An arginine on a loop of the target, a bacterial ASCH domain-containing protein, was the landmark of this site, a positive charge among several glutamates and a small hydrophobic patch. A 94-residue minibinder met that surface with two helices and a loop. All structures and effects described here are model predictions, plausible but untested.

Target sequence: MRDVYPKRKGDGSLFIPLRTEFFDQFRAGTKREEFRPYGPRWNERTCKPGRKVTLSRGYSRDRLKGKVAGFRVDENPIALPGWLECYGEGGKAACIEIEL

Starting binder: NRERRRQREIARYTDQLARLQAVAEMLVQKRDKAGGGARRRHQRRFRLVVRVHRMVRRQLDRANGDNFPPPPAAAAGAANIDPEAFLQELEQQQ

Structure prediction before any mutation:
Amino acid sequence: MRDVYPKRKGDGSLFIPLRTEFFDQFRAGTKREEFRPYGPRWNERTCKPGRKVTLSRGYSRDRLKGKVAGFRVDENPIALPGWLECYGEGGKAACIEIEL
Amino acid sequence: NRERRRQREIARYTDQLARLQAVAEMLVQKRDKAGGGARRRHQRRFRLVVRVHRMVRRQLDRANGDNFPPPPAAAAGAANIDPEAFLQELEQQQ
Repeated sequence: MRDVYPKRKGDGSLFIPLRTEFFDQFRAGTKREEFRPYGPRWNERTCKPGRKVTLSRGYSRDRLKGKVAGFRVDENPIALPGWLECYGEGGKAACIEIEL
Repeated sequence: NRERRRQREIARYTDQLARLQAVAEMLVQKRDKAGGGARRRHQRRFRLVVRVHRMVRRQLDRANGDNFPPPPAAAAGAANIDPEAFLQELEQQQ
């Protein structure tokens, strides 16, 4: 099974594969934050404002380029779009604000 | 034709996901205010709603051609549930 996100890669661009629904929302400008499990991969150090971001429709070559605009932690993320069915109840969300 | 059917399915699954999310949030609030047996009942219902939610997400992924790993297999009981009938029953009880 492929890793959902790259563990380590080159020049520091943050790669974020997205379900089609959420990718299309970023493209349309109606979604400005992405949500990932807070931890060693997704935190204040890995998601610093100004870091380049590549959003991908799944693992296809359909991509959007942007940057991290902000970062926050949501300690009870159950209401975040997509969270509950992907990660369940519990844990904290890295909420990554992205500017395209 | 096929594309119009696919778009109707996507719209239906998207609507069902939003409604399932709303029910899940309501059950968490009821659970968090309850104790004893009521708390356990709300938690059991919440878990069932989450399993149906995951099944509908899987169908939306398929309709969109998204190749993410499927959600963890839920207990087999939820696999036979019609999401629309399930939602209508829960929404009428509110």

That arginine was target R19. Target residues are always labelled as such, and the rest are the binder's. Each variant was compared with the reference, meaning the best design so far.

## Variant 1: Q21Y+H53L+L60K

Q21, on helix 1, hydrogen-bonded to the backbone of target I78. On helix 2, H53 lay against target L84 and E85, and L60 grazed target E21. With all three swapped, the modelled interaction got weaker.

Y21 formed hydrogen bonds to target E85 and the backbone of target L80, G82, W83 and L84. L53 kept the histidine's partners and K60 paired with target E21, while E25 lost target A79. The new polar contacts may not have repaid the cost of shedding water.

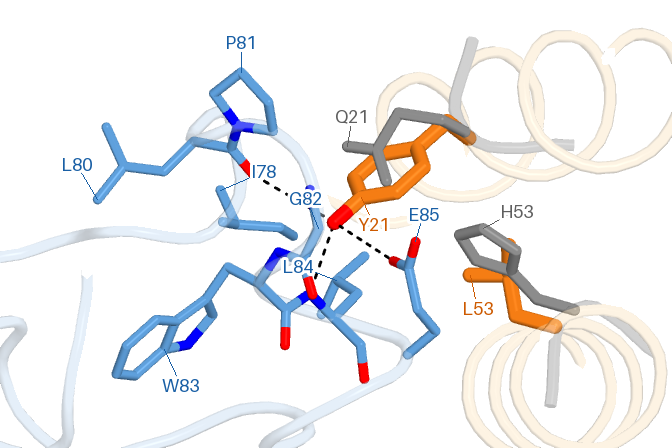
Q21Y and H53L near target I78, L80, L84 and E85, with old side chains gray, new ones orange and target residues blue. Only one of the repeated predictions is pictured each time, with dashes for its possible hydrogen bonds; the description keeps to bonds found in a majority of the models.

## Variant 2: L60F

Phenylalanine replaced the leucine that brushed target E21. Predicted binding fell sharply, and the model could not place the binder reliably. A bulky ring may fit poorly beside that carboxylate.

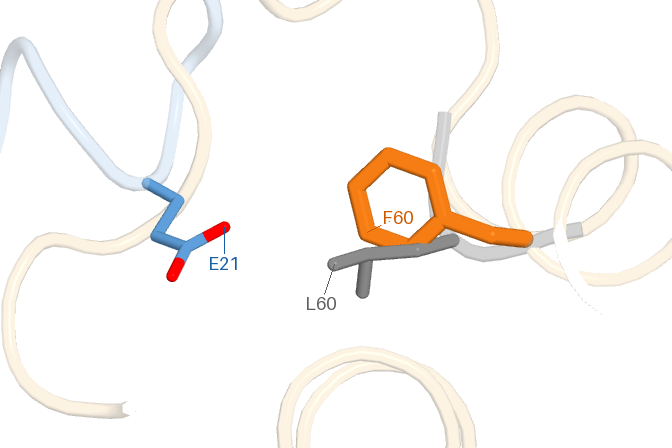
L60F overlaid on the reference pose, beside target E21.

## Variant 3: R31L+D61S+P71R

R31 on helix 1 formed a salt bridge with target E89, D61 on helix 2 formed one with target R19, and loop residue P71 skimmed target E85. The combination was predicted to weaken binding greatly. No dependable pose emerged. Removing both bridges is a plausible cause, though no swap was isolated.

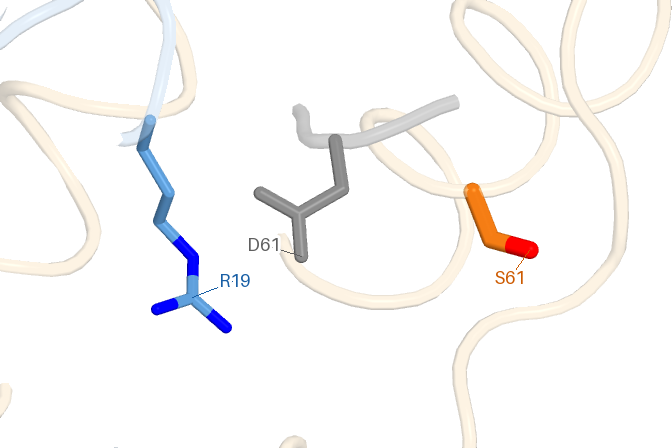
D61S overlaid on the reference pose, beside target R19.

## Variant 4: A24M

A24, on helix 1, only just reached target L84. With methionine there, the modelled interaction became much weaker and the binder's placement uncertain. There may have been room for only a small side chain.

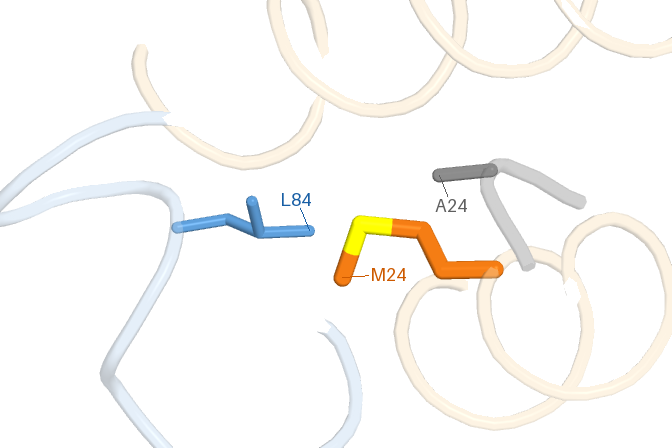
A24M next to target L84.

## Variant 5: D61E

This swap lengthened the acid paired with target R19 by one carbon. The result was a large loss of predicted binding, with no trustworthy pose. Since the charge was unchanged, the salt bridge probably depended on aspartate's reach and geometry.

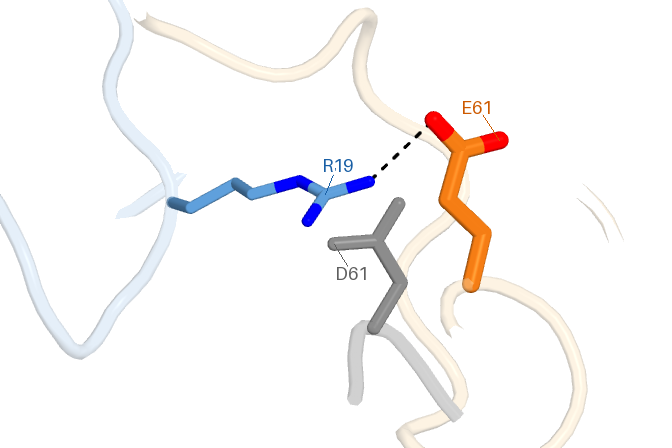
D61E next to target R19.

## Variant 6: Q21Y

Here the only change was tyrosine in place of the glutamine bonded to the backbone of target I78. The modelled interaction weakened severely, and the binder found no clear position. The ring may be hard to accommodate, and the accompanying swaps in variant 1 apparently softened its cost.

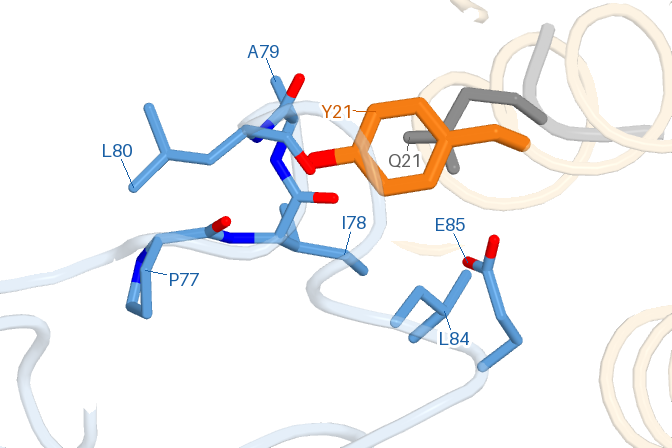
Q21Y overlaid on the reference pose, near target I78, A79, L80 and L84.

## Variant 7: Q21H

A smaller ring, histidine, took over from the same glutamine facing target I78. This was predicted to weaken binding. H21 rested against target L84 but made no backbone hydrogen bond, suggesting that a flexible amide suited this target loop better.

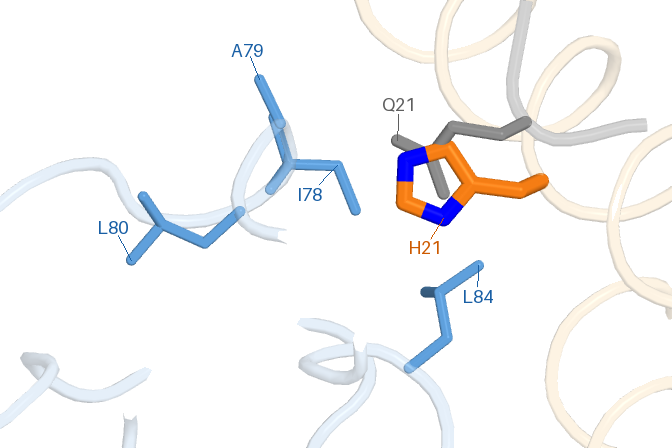
Q21H among target I78, A79, L80 and L84.

## Variant 8: E25L+H53M+A63L

E25 on helix 1 touched target A79, H53 met target L84 and E85, and A63 on helix 2 had no lasting target contact. The modelled interaction got stronger, and this variant became the reference.

In a shifted pose, L25 covered target I78 and A79, M53 retained target E85, and L17 reached that glutamate too. F46 left target I78, R54 lost its hydrogen bond to the backbone of target E85, and D61 lost its packing against target R19 while keeping the salt bridge. Trading a charge for leucine beside nonpolar residues is an attractive explanation, but the credit belongs to the set.

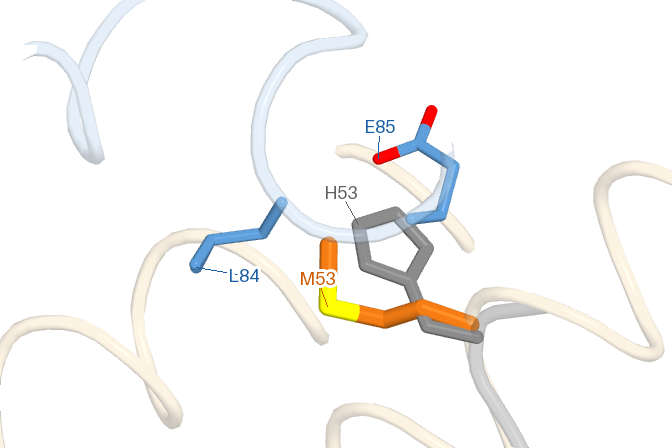
H53M beside target L84 and E85.

## Variant 9: R57N

R57, on helix 2, bridged target E21 and E85 while lying against the like-charged target R19. Asparagine made predicted binding much weaker. The pose moved, and N57 hydrogen-bonded to target R19 and touched target E85. The lost salt bridges likely mattered more than any relief from repulsion.

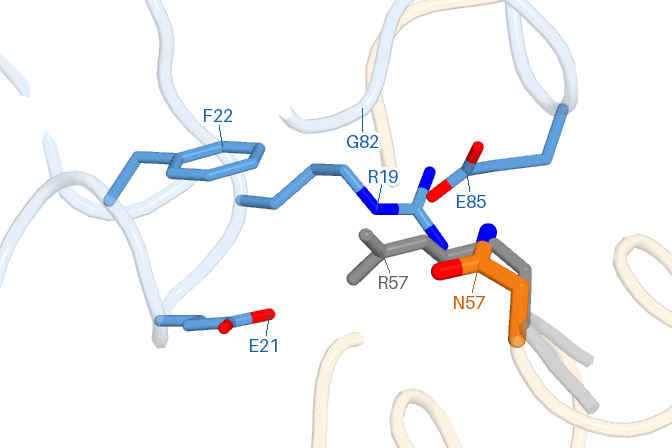
R57N among target R19, E21, F22 and E85.

## Variant 10: V28H+R57W+L60S

V28 on helix 1 sat against target I78, R57 paired with target E21 and E85, and L60 lay at the edge of target E21. Together the swaps greatly weakened the modelled interaction, leaving no reliable pose. Losing the arginine may have contributed, as may a more polar residue beside target I78.

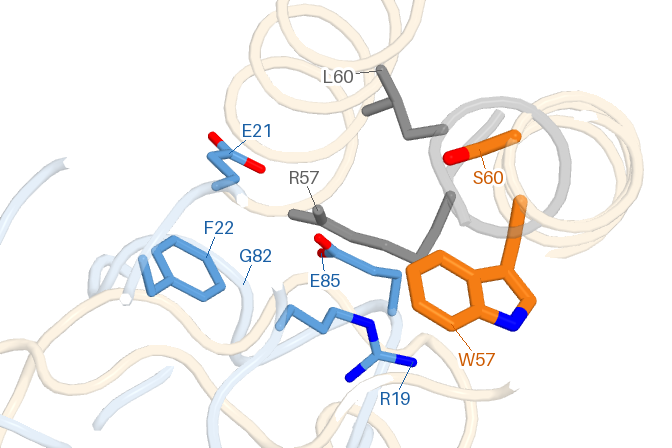
R57W and L60S overlaid on the reference pose, near target R19, E21 and E85.

## Variant 11: P83R

P83, in helix 3, had no persistent contact with the target. Arginine there was predicted to strengthen binding, and it was carried forward with E25L+H53M+A63L as the new reference. The pose shifted, yet R83 found no steady partner either, so the contacts do not explain the gain. Removing a proline might have steadied the helix.

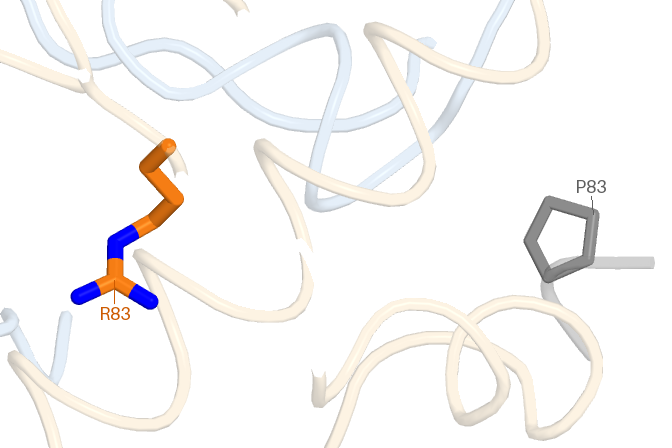
P83R with the earlier binder overlaid on the new pose and no target residue close enough to draw.

## Variant 12: L17K+R31N+V50P

On helix 1, L17 touched target E85 and R31 paired with target E89, while V50 on helix 2 grazed target L84. Predicted binding dropped steeply.

K17 formed salt bridges with target E21 and E85, but N31 had no partner, P50 only skimmed target L84 and G88, and V28 lost target I78 in an altered pose. A mid-helix proline and the missing bridge to target E89 are both suspects.

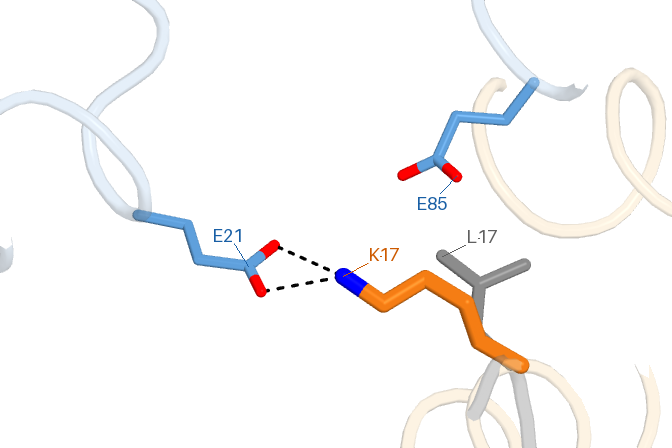
L17K beside target E21 and E85.

## Variant 13: R57G

Glycine removed the side chain that spanned target E21 and E85. The modelled interaction got weaker. G57 scarcely reached target R19, although D66 gained a backbone hydrogen bond with target Y59 and F68 settled against that tyrosine. The lost salt bridges again seem responsible, perhaps partly offset by the new loop contacts.

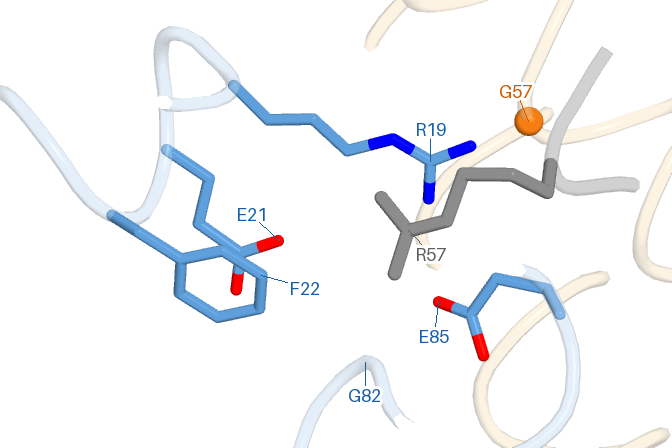
R57G among target R19, E21, F22 and E85.

## Variant 14: Q21E+L25I+D66K

In the reference, Q21 hydrogen-bonded to the backbone of target I78 and A79, and L25 covered the same pair. D66, in the loop, lay against target R19 and hydrogen-bonded to the side chain and backbone of target T20. These swaps were predicted to weaken binding by a wide margin.

The pose was unresolved. Glutamate lacks glutamine's hydrogen-bond donor, and lysine would bring positive charge beside target R19, so either could have contributed.

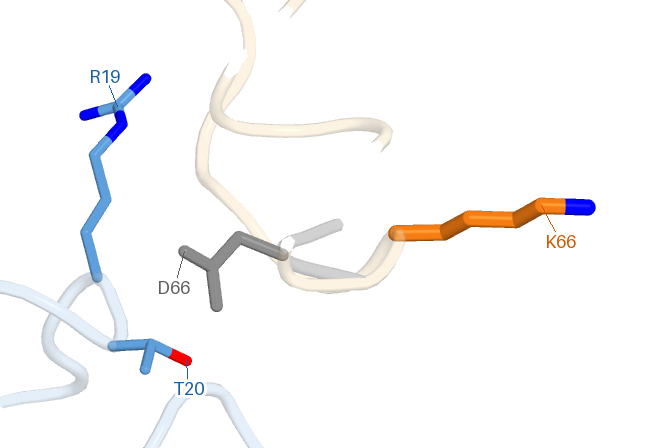
D66K overlaid on the reference pose, beside target R19 and T20.

## Variant 15: F68L

Loop residue F68 nestled against target P17, L18, R19 and G58. Leucine left predicted binding about the same and was not kept. L68 held all those contacts and added target Y59, while the P69 backbone hydrogen-bonded to target R19. Hydrophobic bulk seemed sufficient here, with or without a ring.

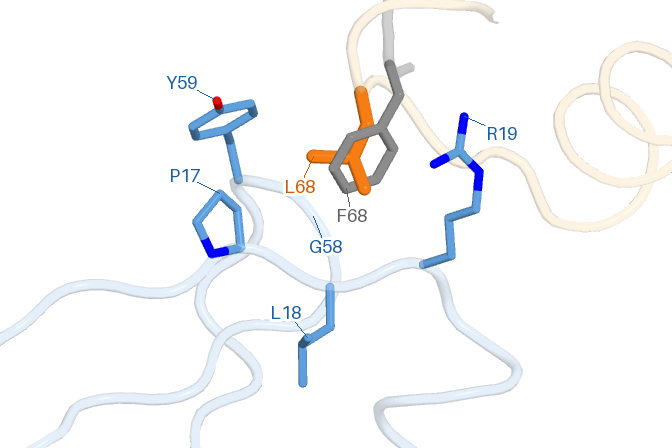
F68L against target P17, L18, R19, G58 and Y59.

## Variant 16: R2E+R4Q+A18L

None of these helix 1 positions had a regular partner on the target. The modelled interaction was essentially unchanged, so the reference stood. The new side chains made no lasting contacts either. Q21 lost its bond to the backbone of target I78, which suggests that this particular bond was dispensable here.

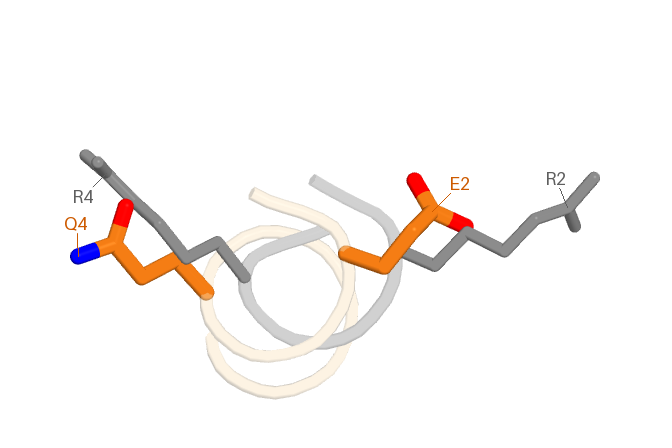
R2E and R4Q, with no target residue close enough to draw.

## Variant 17: D66N

This swap neutralized the aspartate that touched target R19 and hydrogen-bonded to target T20. It made little difference to predicted binding, and D66 stayed.

N66 preserved the bonds to target T20 and added one to target E21. Elsewhere, V50 closed onto target L84, N64 left target T20, and D61 came near the like-charged target E21. Hydrogen bonding probably mattered more than negative charge at position 66.

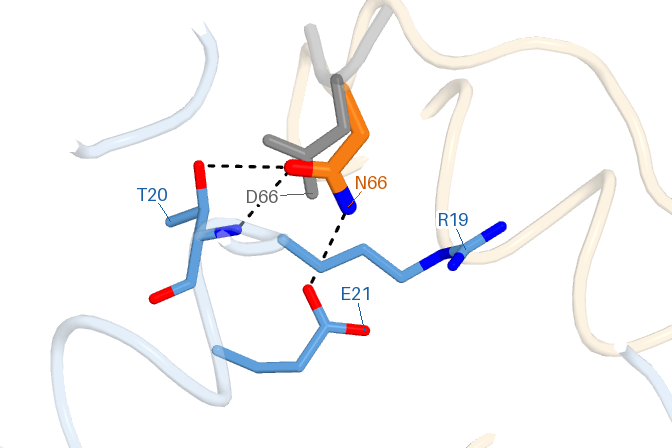
D66N beside target R19, T20 and E21.

## Variant 18: Q21M+F46M+R57N

Q21 bonded to the backbone of target I78 and A79, F46 on helix 2 leaned on target L84 and E89, and R57 bridged target E21 and E85. Replacing all three left the modelled interaction far weaker, without a credible pose. R57N had already been costly alone, and methionine cannot reproduce glutamine's hydrogen bonds. The effect of F46M could not be separated.

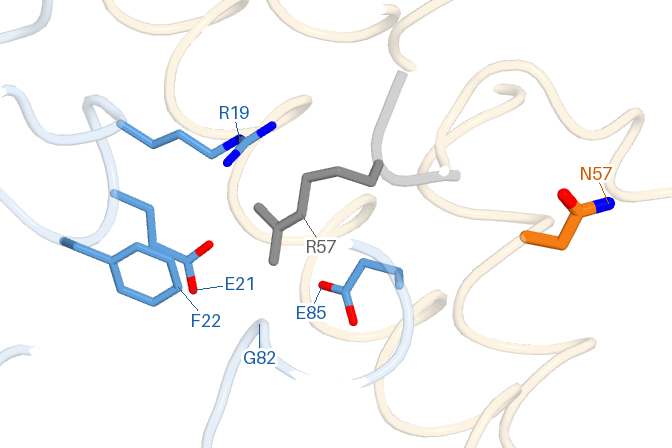
R57N overlaid on the reference pose, near target R19, E21 and E85.

## Variant 19: L25M

Methionine replaced the leucine lying over target I78 and A79. Predicted binding held level, and the reference kept leucine. M25 covered the same residues, and V50 gained firmer contact with target L84. Either nonpolar side chain appeared to suit this patch.

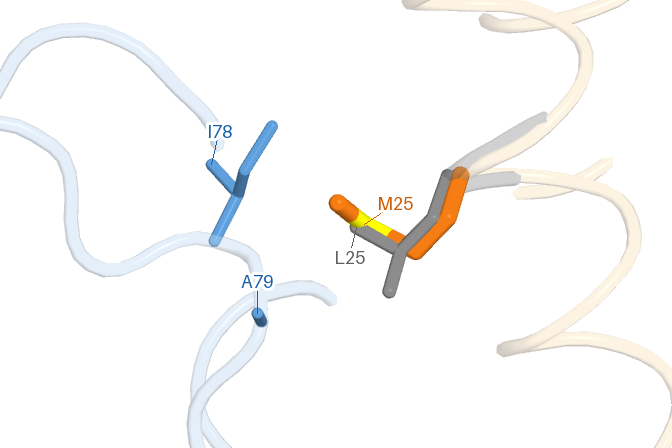
L25M beside target I78 and A79.

## What this target wants from a binder

The best design was variant 11, carrying E25L+H53M+A63L+P83R. Its predicted binding was far stronger than that of the starting binder, and its interface was modelled with confidence.

Final binder: NRERRRQREIARYTDQLARLQAVALMLVQKRDKAGGGARRRHQRRFRLVVRVMRMVRRQLDRLNGDNFPPPPAAAAGAANIDREAFLQELEQQQ

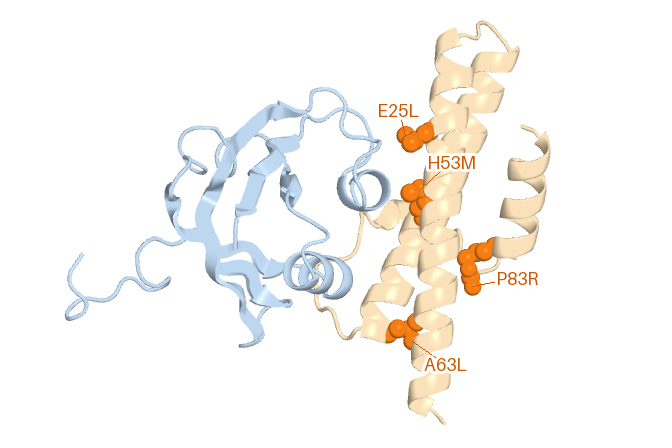
The final complex, with the target pale blue, the binder pale orange and the side chains changed from the start as orange spheres.

Around target R19, the predictions favored well-placed charges: arginine at binder position 57 to bridge target E21 and E85, and aspartate at 61 to pair with target R19 itself. In the binder's loop, they accepted aspartate or asparagine at 66 for hydrogen bonds to target T20, and phenylalanine or leucine at 68 against target P17, L18 and G58.

At target I78 and A79, they favored glutamine at 21 for backbone hydrogen bonding and leucine or methionine at 25 for nonpolar cover. The best design also kept V28 on target I78, F46 on target L84, M53 on target E85 and R31 paired with target E89, though none of these was tested alone. Away from the interface, arginine was preferred to proline at 83.

The predictions disfavored rings at 21, extra bulk at 24, phenylalanine at 60, a longer acid at 61 and any tested replacement of R57. Proline at 50, lysine at 66 and removal of R31 also looked risky, but that evidence came only from combined swaps.